The target is an HTH iclR-type domain-containing protein from Chloroflexota.

Target sequence: MAFWHSKQEERELMDQLIRQNPGIRPAELARLLGVHRATVLRRLPSMEEAGYLYSEDERGGLYPFKRIR

Starting antibody Fv, numbered sequentially along each chain: VH: EVQLVQSGAEVKKPGASVKVSCKASGYTFTSNHMHWVRQAPGQGLEWIGGINPALNEKKYRQKFQGRVTMTADTSTSTVYMELSSLRSEDTAVYYCARNVPTENSDSDVYKFDVWGQGTLVTVSS VL: DVQVTQSPSSLSASVGDRVTITCRSSQSLLDDEGDNWLSWYLHKPGKAPQLLIYEASTRESGVPDRFSGSGSGTDFTLTISSLQPEDFATYYCMQTLFGPLTFGQGTKVEIK

Structure prediction before any mutation:
Amino acid sequence: MAFWHSKQEERELMDQLIRQNPGIRPAELARLLGVHRATVLRRLPSMEEAGYLYSEDERGGLYPFKRIR
Amino acid sequence: EVQLVQSGAEVKKPGASVKVSCKASGYTFTSNHMHWVRQAPGQGLEWIGGINPALNEKKYRQKFQGRVTMTADTSTSTVYMELSSLRSEDTAVYYCARNVPTENSDSDVYKFDVWGQGTLVTVSS
Amino acid sequence: DVQVTQSPSSLSASVGDRVTITCRSSQSLLDDEGDNWLSWYLHKPGKAPQLLIYEASTRESGVPDRFSGSGSGTDFTLTISSLQPEDFATYYCMQTLFGPLTFGQGTKVEIK
Repeated sequence: MAFWHSKQEERELMDQLIRQNPGIRPAELARLLGVHRATVLRRLPSMEEAGYLYSEDERGGLYPFKRIR
Repeated sequence: EVQLVQSGAEVKKPGASVKVSCKASGYTFTSNHMHWVRQAPGQGLEWIGGINPALNEKKYRQKFQGRVTMTADTSTSTVYMELSSLRSEDTAVYYCARNVPTENSDSDVYKFDVWGQGTLVTVSS
Repeated sequence: DVQVTQSPSSLSASVGDRVTITCRSSQSLLDDEGDNWLSWYLHKPGKAPQLLIYEASTRESGVPDRFSGSGSGTDFTLTISSLQPEDFATYYCMQTLFGPLTFGQGTKVEIK
């Protein structure tokens, strides 16, 4: 369990940040969360496994489709 | 060079408040969380709380909840810690410390690599 | 709260001695990815604490090779292989896996 957030709380926060900032890149998401960019990159596949779907533009910007549970 | 420079020593009476500043330089202020740790005379280190300046997100040790407020001013790259209703047992040196995440861990609190010089707060009648 | 207990509370040693300090956590600090969320700090009166070791065994940049950390789960050790005059200080371990963050009570290393 992470100090600031549980794993599920972190997924929800990442989803919220992507929804509020369409086109956000992993590096900026990491800055907002106070984690390394590599941590965000490791978390994105696990978010997809948990039902959070995103599309990616040519520059790596993330856009939400919708939450699937 | 990463530096954390704190405000000067304070002398306060019981029941008053103190606000200690911690000015950061040499890195992107909003990329790292900031924590406060104190050491009372003859005691060990005690964590007080932390702040994520990017999201204005805060966590405090329960014993300080309701008496401590941490704020960040991104325009001056400064974190503040305010402690109210001061008691003699709040006499301590107060440190700010920068948290650095690592690429090998999911932890958002991992290591305090840079510390401020400390601020002595003395609470006496 | 997770308790972190250091041993010994103090010790006397001479320059050149091998010094061993232990840190025991009331809960495992090993996460699901195999990382131990335990760090070691050095603290001298009137100075800021200094990070020595993180992830139980990784030496911070600029920290001399004589400092090493070991252990996993609940039991951790800081070793100073050959004590130097500048190493007389109080040493703290800190756990960061659980909130609130907690330090050990400290180990004061004094000149004999």

Every structure and effect described here is predicted, and none is measured.

The first mutant is heavy-chain D108Q. The starting design cannot be placed reliably on the target, so D108 has no assignable contacts. The D108Q variant should bind about as well as the start. Its placement is also uncertain, and the start remains the working design.

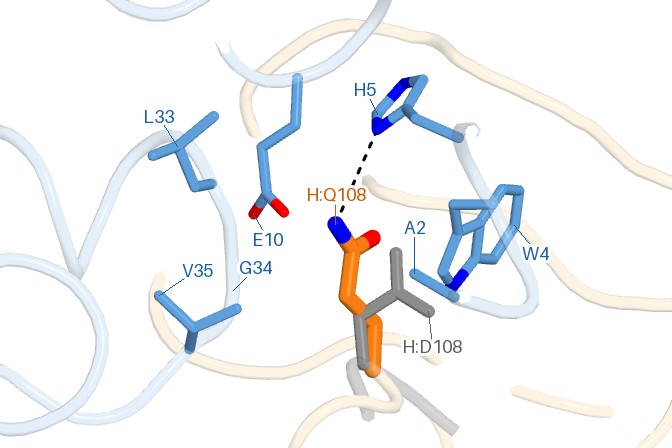
Heavy-chain D108Q with target A2, W4, H5, E10 and L33 to V35; close-ups show the old side chain gray, the new one orange and target residues blue. The close-ups each come from a single predicted structure, whose polar contacts are dashed; a bond that most other predictions lack is treated as absent in the text.

Here heavy-chain Y110H is examined, in CDR-H3, where the tyrosine's partners are likewise unknown. Predicted binding is enhanced by it, and the mutant becomes the working design. The complex now has a defined pose, but H110 makes no consistent target contact, so the contacts leave the gain unexplained.

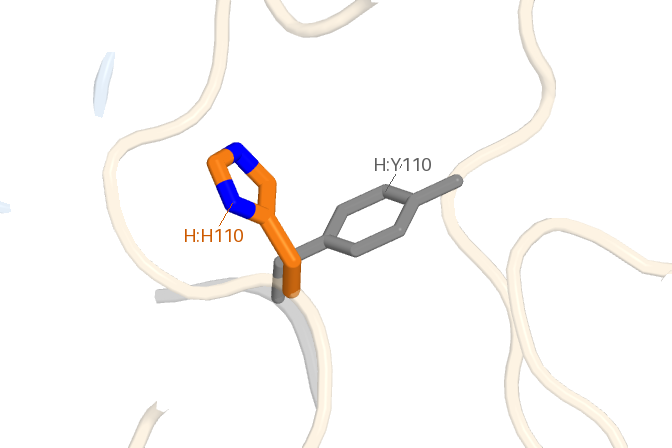
Heavy-chain Y110H, with no target residue near enough to draw.

Heavy-chain I51W enlarges a CDR-H2 residue that only grazes target W4. After I51W, the binder is expected to bind more loosely. The pose becomes uncertain, perhaps because the bulky indole disturbs the loop.

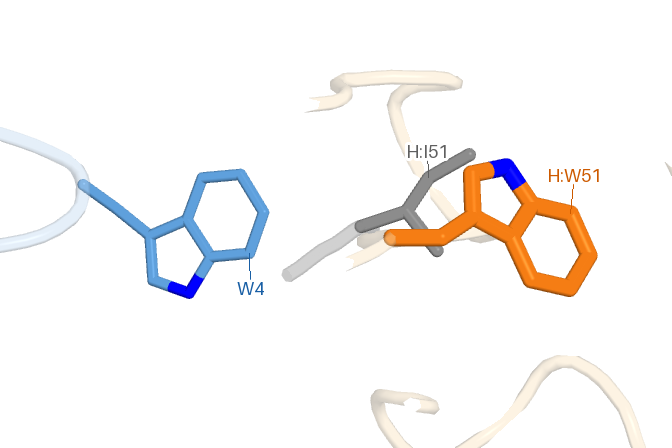
Heavy-chain I51W beside target W4.

Heavy-chain A54V alters a residue resting against target L32. The A54V variant is predicted to leave this binder less able to bind the target. No reliable pose emerges; the space beside L32 may be too tight for a branched side chain.

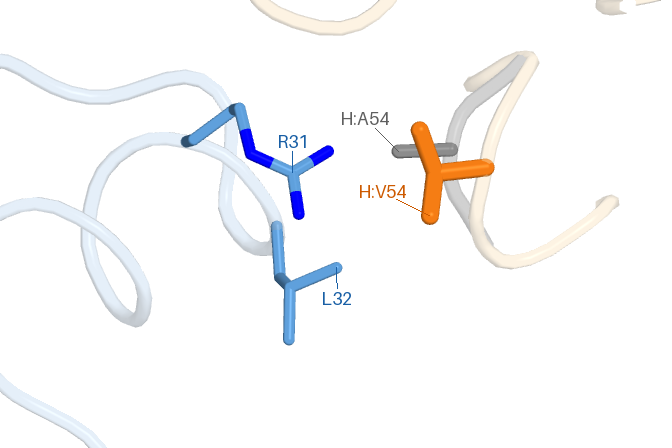
Heavy-chain A54V with target R31 and L32.

Heavy-chain P101H replaces a proline lying against target G34 and V35. For the binder carrying P101H, the computed association is disfavored relative to the working design. The histidine cannot be placed with confidence. Proline plausibly offers both a compact surface and a restraint on CDR-H3.

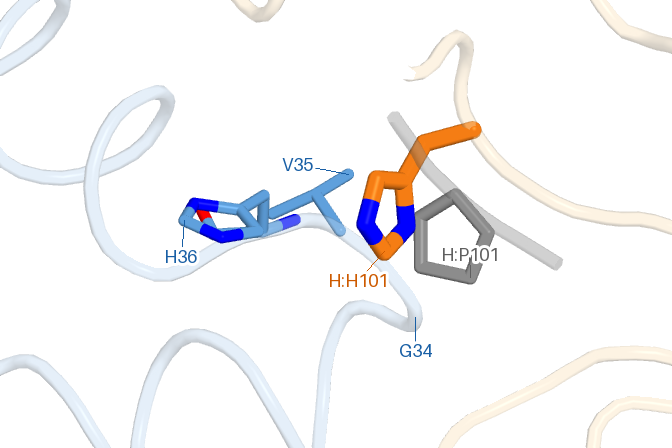
Heavy-chain P101H with target G34, V35 and H36.

Heavy-chain E57S shortens a glutamate that contacts target W4 and H5 and hydrogen-bonds to the latter. The E57S variant should bind less tightly than the working design. Its pose is unresolved, and serine may simply lack the reach to engage H5.

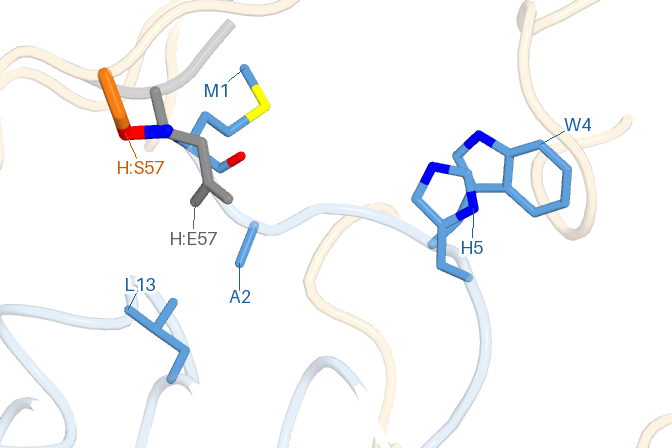
Heavy-chain E57S with target M1, A2, W4, H5 and L13.

Here heavy-chain K58P is examined, at a lysine that just brushes target W4. Modelled binding is diminished by it. No dependable pose remains. With so little direct contact to lose, proline's constraint on the backbone is a plausible cause.

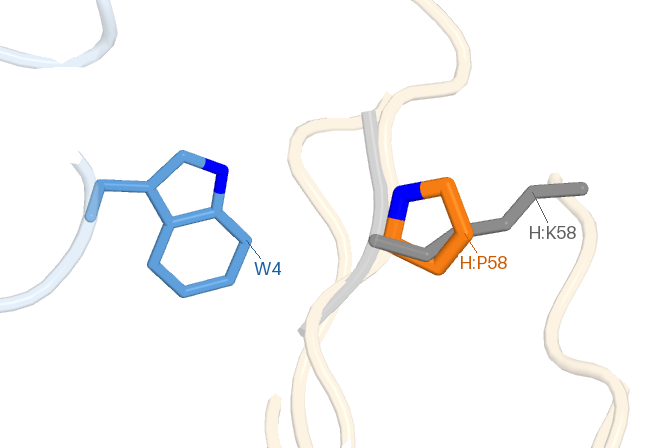
Heavy-chain K58P beside target W4.

Heavy-chain T102S removes a methyl group from a residue in faint contact with target H36 and T39. After T102S, the binder is predicted to bind tighter, and the mutation joins Y110H in the working design. Serine touches the same residues just as lightly, so the contacts offer no explanation.

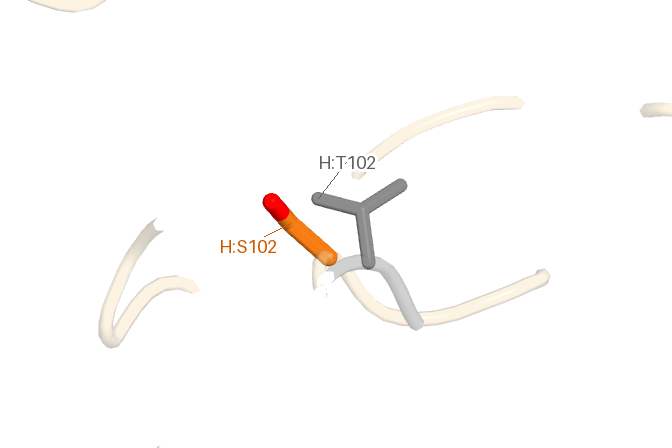
Heavy-chain T102S, with no target residue in drawing range.

Heavy-chain S105E changes a residue with backbone hydrogen bonds to target T39 and R42. The S105E variant is expected to leave this binder better able to bind the target, and it is carried forward. E105 keeps the R42 bond, gives up the T39 bond and lies against target H36. Heavy-chain H33 and H110 and light-chain W37 also close around target M1. The gain may come from both the longer side chain and this wider resettling.

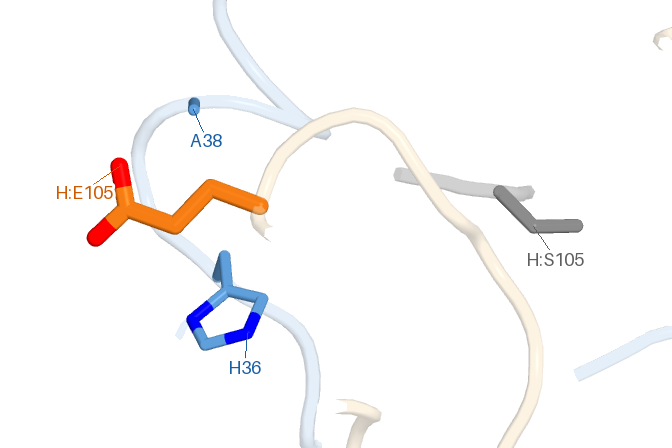
Heavy-chain S105E with target H36 and A38, the old binder overlaid on the new pose.

Heavy-chain K59F replaces a lysine that lies along target W4 and hydrogen-bonds to its backbone. For the binder carrying K59F, the predicted association is strongly disfavored relative to the working design. Phenylalanine still contacts W4, but its ring cannot donate that bond, which probably matters. Heavy-chain E57 also loses W4, and heavy-chain H33 loses target M1. New links from heavy-chain D108 to target T39 and light-chain E33 to target R42 do not compensate.

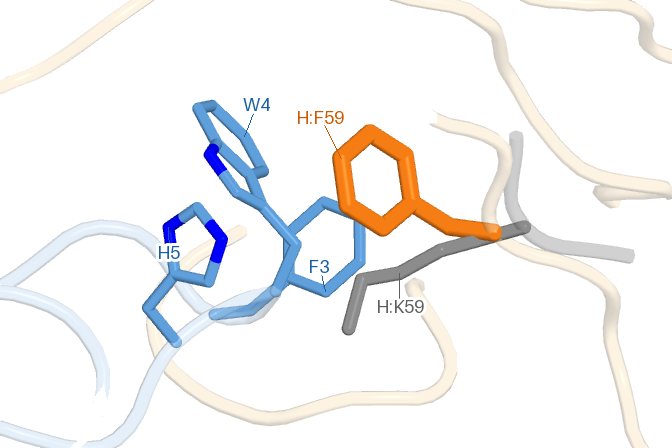
Heavy-chain K59F with target F3, W4 and H5.

Heavy-chain N52L swaps an amide that hydrogen-bonds to the backbone of target L32. The N52L variant should bind less tightly than the working design. Leucine settles against target W4 and L33, and heavy-chain P101 gains target V35. The added nonpolar contact seems worth less than a polar partner for the target backbone.

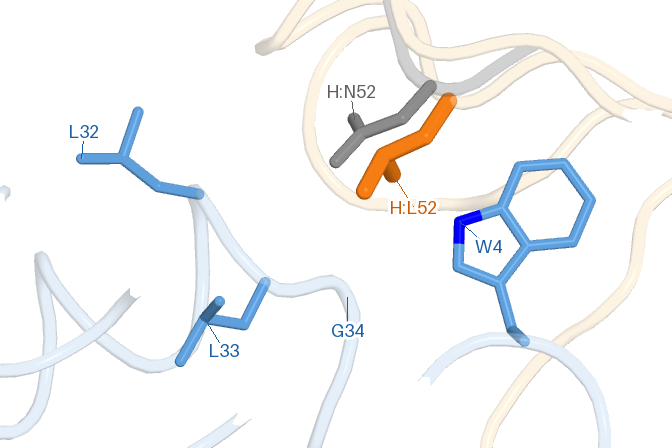
Heavy-chain N52L with target W4, L32, L33 and G34.

Here heavy-chain E57L is examined; in the working design, the glutamate hydrogen-bonds to target W4 and H5 and rests against W4. Predicted binding is diminished by the mutation. Leucine turns to target L13, and light-chain L97 loses its backbone pairing with target F3. As with serine, losing the glutamate's hydrogen bonds is a likely cause.

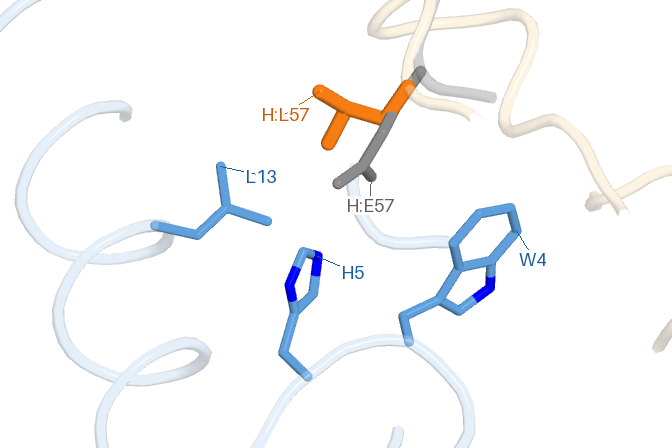
Heavy-chain E57L with target W4, H5 and L13.

Heavy-chain H33W+H35F+K59I+P101K spans all three heavy-chain CDRs. H33 contacts target M1 and W4, H35 contacts target F3 and W4, K59 holds W4 and its backbone, and P101 meets target H36. After these mutations, the binder is expected to bind far more loosely. No trustworthy pose results. Crowding around W4 and loss of the lysine's hydrogen bond are plausible causes, though no single mutation can be blamed.

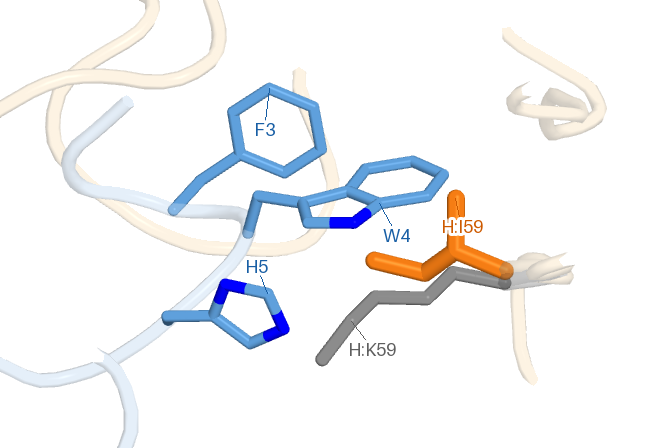
Heavy-chain K59I with target F3, W4 and H5, the mutant overlaid on the earlier design's pose.

Heavy-chain N99L+S102T+D108N comes with light-chain T96L. Beforehand, N99 grazes target M1, S102 makes a backbone hydrogen bond to target H36, D108 forms salt bridges with target R42 and R43, and T96 skims target F3. This variant is predicted to leave the binder better able to bind the target, and it becomes the working design. L99 packs against M1 and F3, T102 keeps the H36 bond, N108 moves to target T39, and L96 still only skims F3. Light-chain W37 trades target A2 for F3, heavy-chain W47 loses F3, and heavy-chain P101 gains target V35. Better burial of M1 and F3 may contribute, but the mutations' effects cannot be separated.

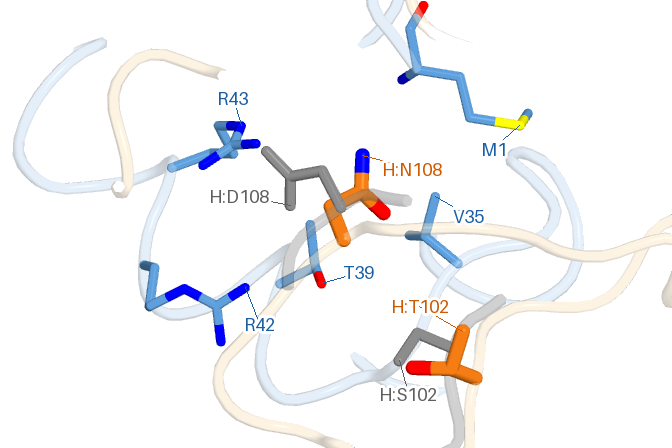
Heavy-chain D108N+S102T with target M1, V35, T39, R42 and R43.

Heavy-chain E57M replaces a glutamate that both packs against and hydrogen-bonds to target W4 and H5. For the binder carrying E57M, the computed association is strongly disfavored relative to the working design. Methionine, like leucine, moves to target L13. Heavy-chain T30 loses its backbone bond to target R31 and heavy-chain H110 loses target M1, although new contacts reach target L17 and L33. Length without the polar tip appears insufficient.

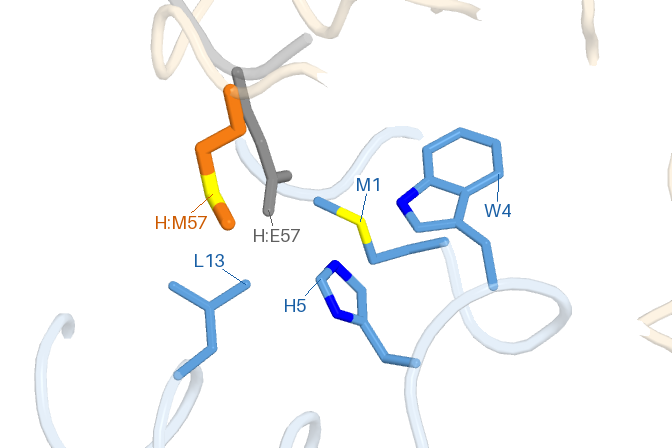
Heavy-chain E57M with target M1, W4, H5 and L13.

Heavy-chain S31Y+E57L+N108Q comes with light-chain L101Y. Beforehand, S31 brushes target R31 and G34, E57 holds target W4 and H5, N108 meets target T39, and L101 rests on target F3. This variant should bind far less tightly than the working design. Y31 packs against R31 and Y101 keeps F3, while L57 shifts to target L13 and Q108 only grazes target T39, R42 and R43. Heavy-chain T30 loses its bonds to R31, and heavy-chain L99 loses F3. E57L, unfavorable alone, probably contributes; the others' shares are unknown.

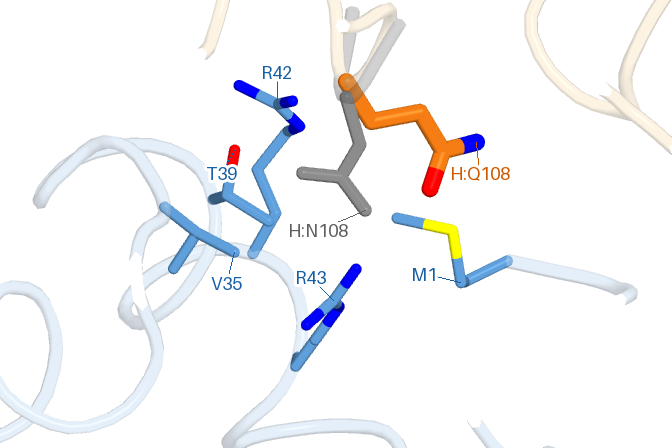
Heavy-chain N108Q with target M1, V35, T39, R42 and R43.

The best design overall carries heavy-chain N99L+S105E+D108N+Y110H and light-chain T96L, with heavy-chain position 102 back at threonine. It has a confidently modelled interface and is predicted to bind far better than the start.

Final sequence: VH: EVQLVQSGAEVKKPGASVKVSCKASGYTFTSNHMHWVRQAPGQGLEWIGGINPALNEKKYRQKFQGRVTMTADTSTSTVYMELSSLRSEDTAVYYCARLVPTENEDSNVHKFDVWGQGTLVTVSS VL: DVQVTQSPSSLSASVGDRVTITCRSSQSLLDDEGDNWLSWYLHKPGKAPQLLIYEASTRESGVPDRFSGSGSGTDFTLTISSLQPEDFATYYCMQLLFGPLTFGQGTKVEIK

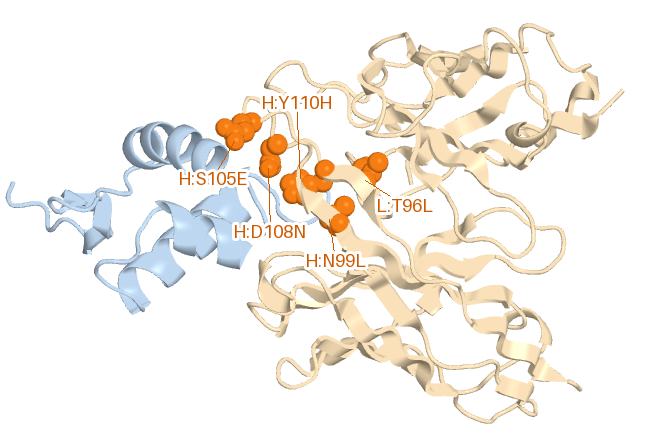
The whole final complex, with the target pale blue, the binder pale orange and side chains that differ from the start as orange spheres.

The predictions favor a binder that wraps the target's N-terminal M1, F3 and W4 in rings and aliphatic side chains: heavy-chain H33, H35, L99 and H110, and light-chain W37 and L101. Hydrogen bonds secure this segment, from heavy-chain E57 to target W4 and H5, heavy-chain K59 to the W4 backbone, and light-chain L97 to the F3 backbone.

Along target R31 to H36, they favor a polar heavy-chain N52, a small A54 and a compact P101, supported by hydrogen bonds from heavy-chain T30 and T102 and by the longer heavy-chain E105 against H36. Acidic residues meet the target's positive charges, light-chain D32 at K7 and light-chain E33 at R42 and R43, though neither is tested by mutation.

The predictions disfavor extra bulk at heavy-chain 51, 54 and 101, proline at heavy-chain 58 and a short serine at heavy-chain 57. Above all, they disfavor trading the hydrogen-bonding side chains at heavy-chain 52, 57 and 59 for hydrophobic ones, even when new packing appears.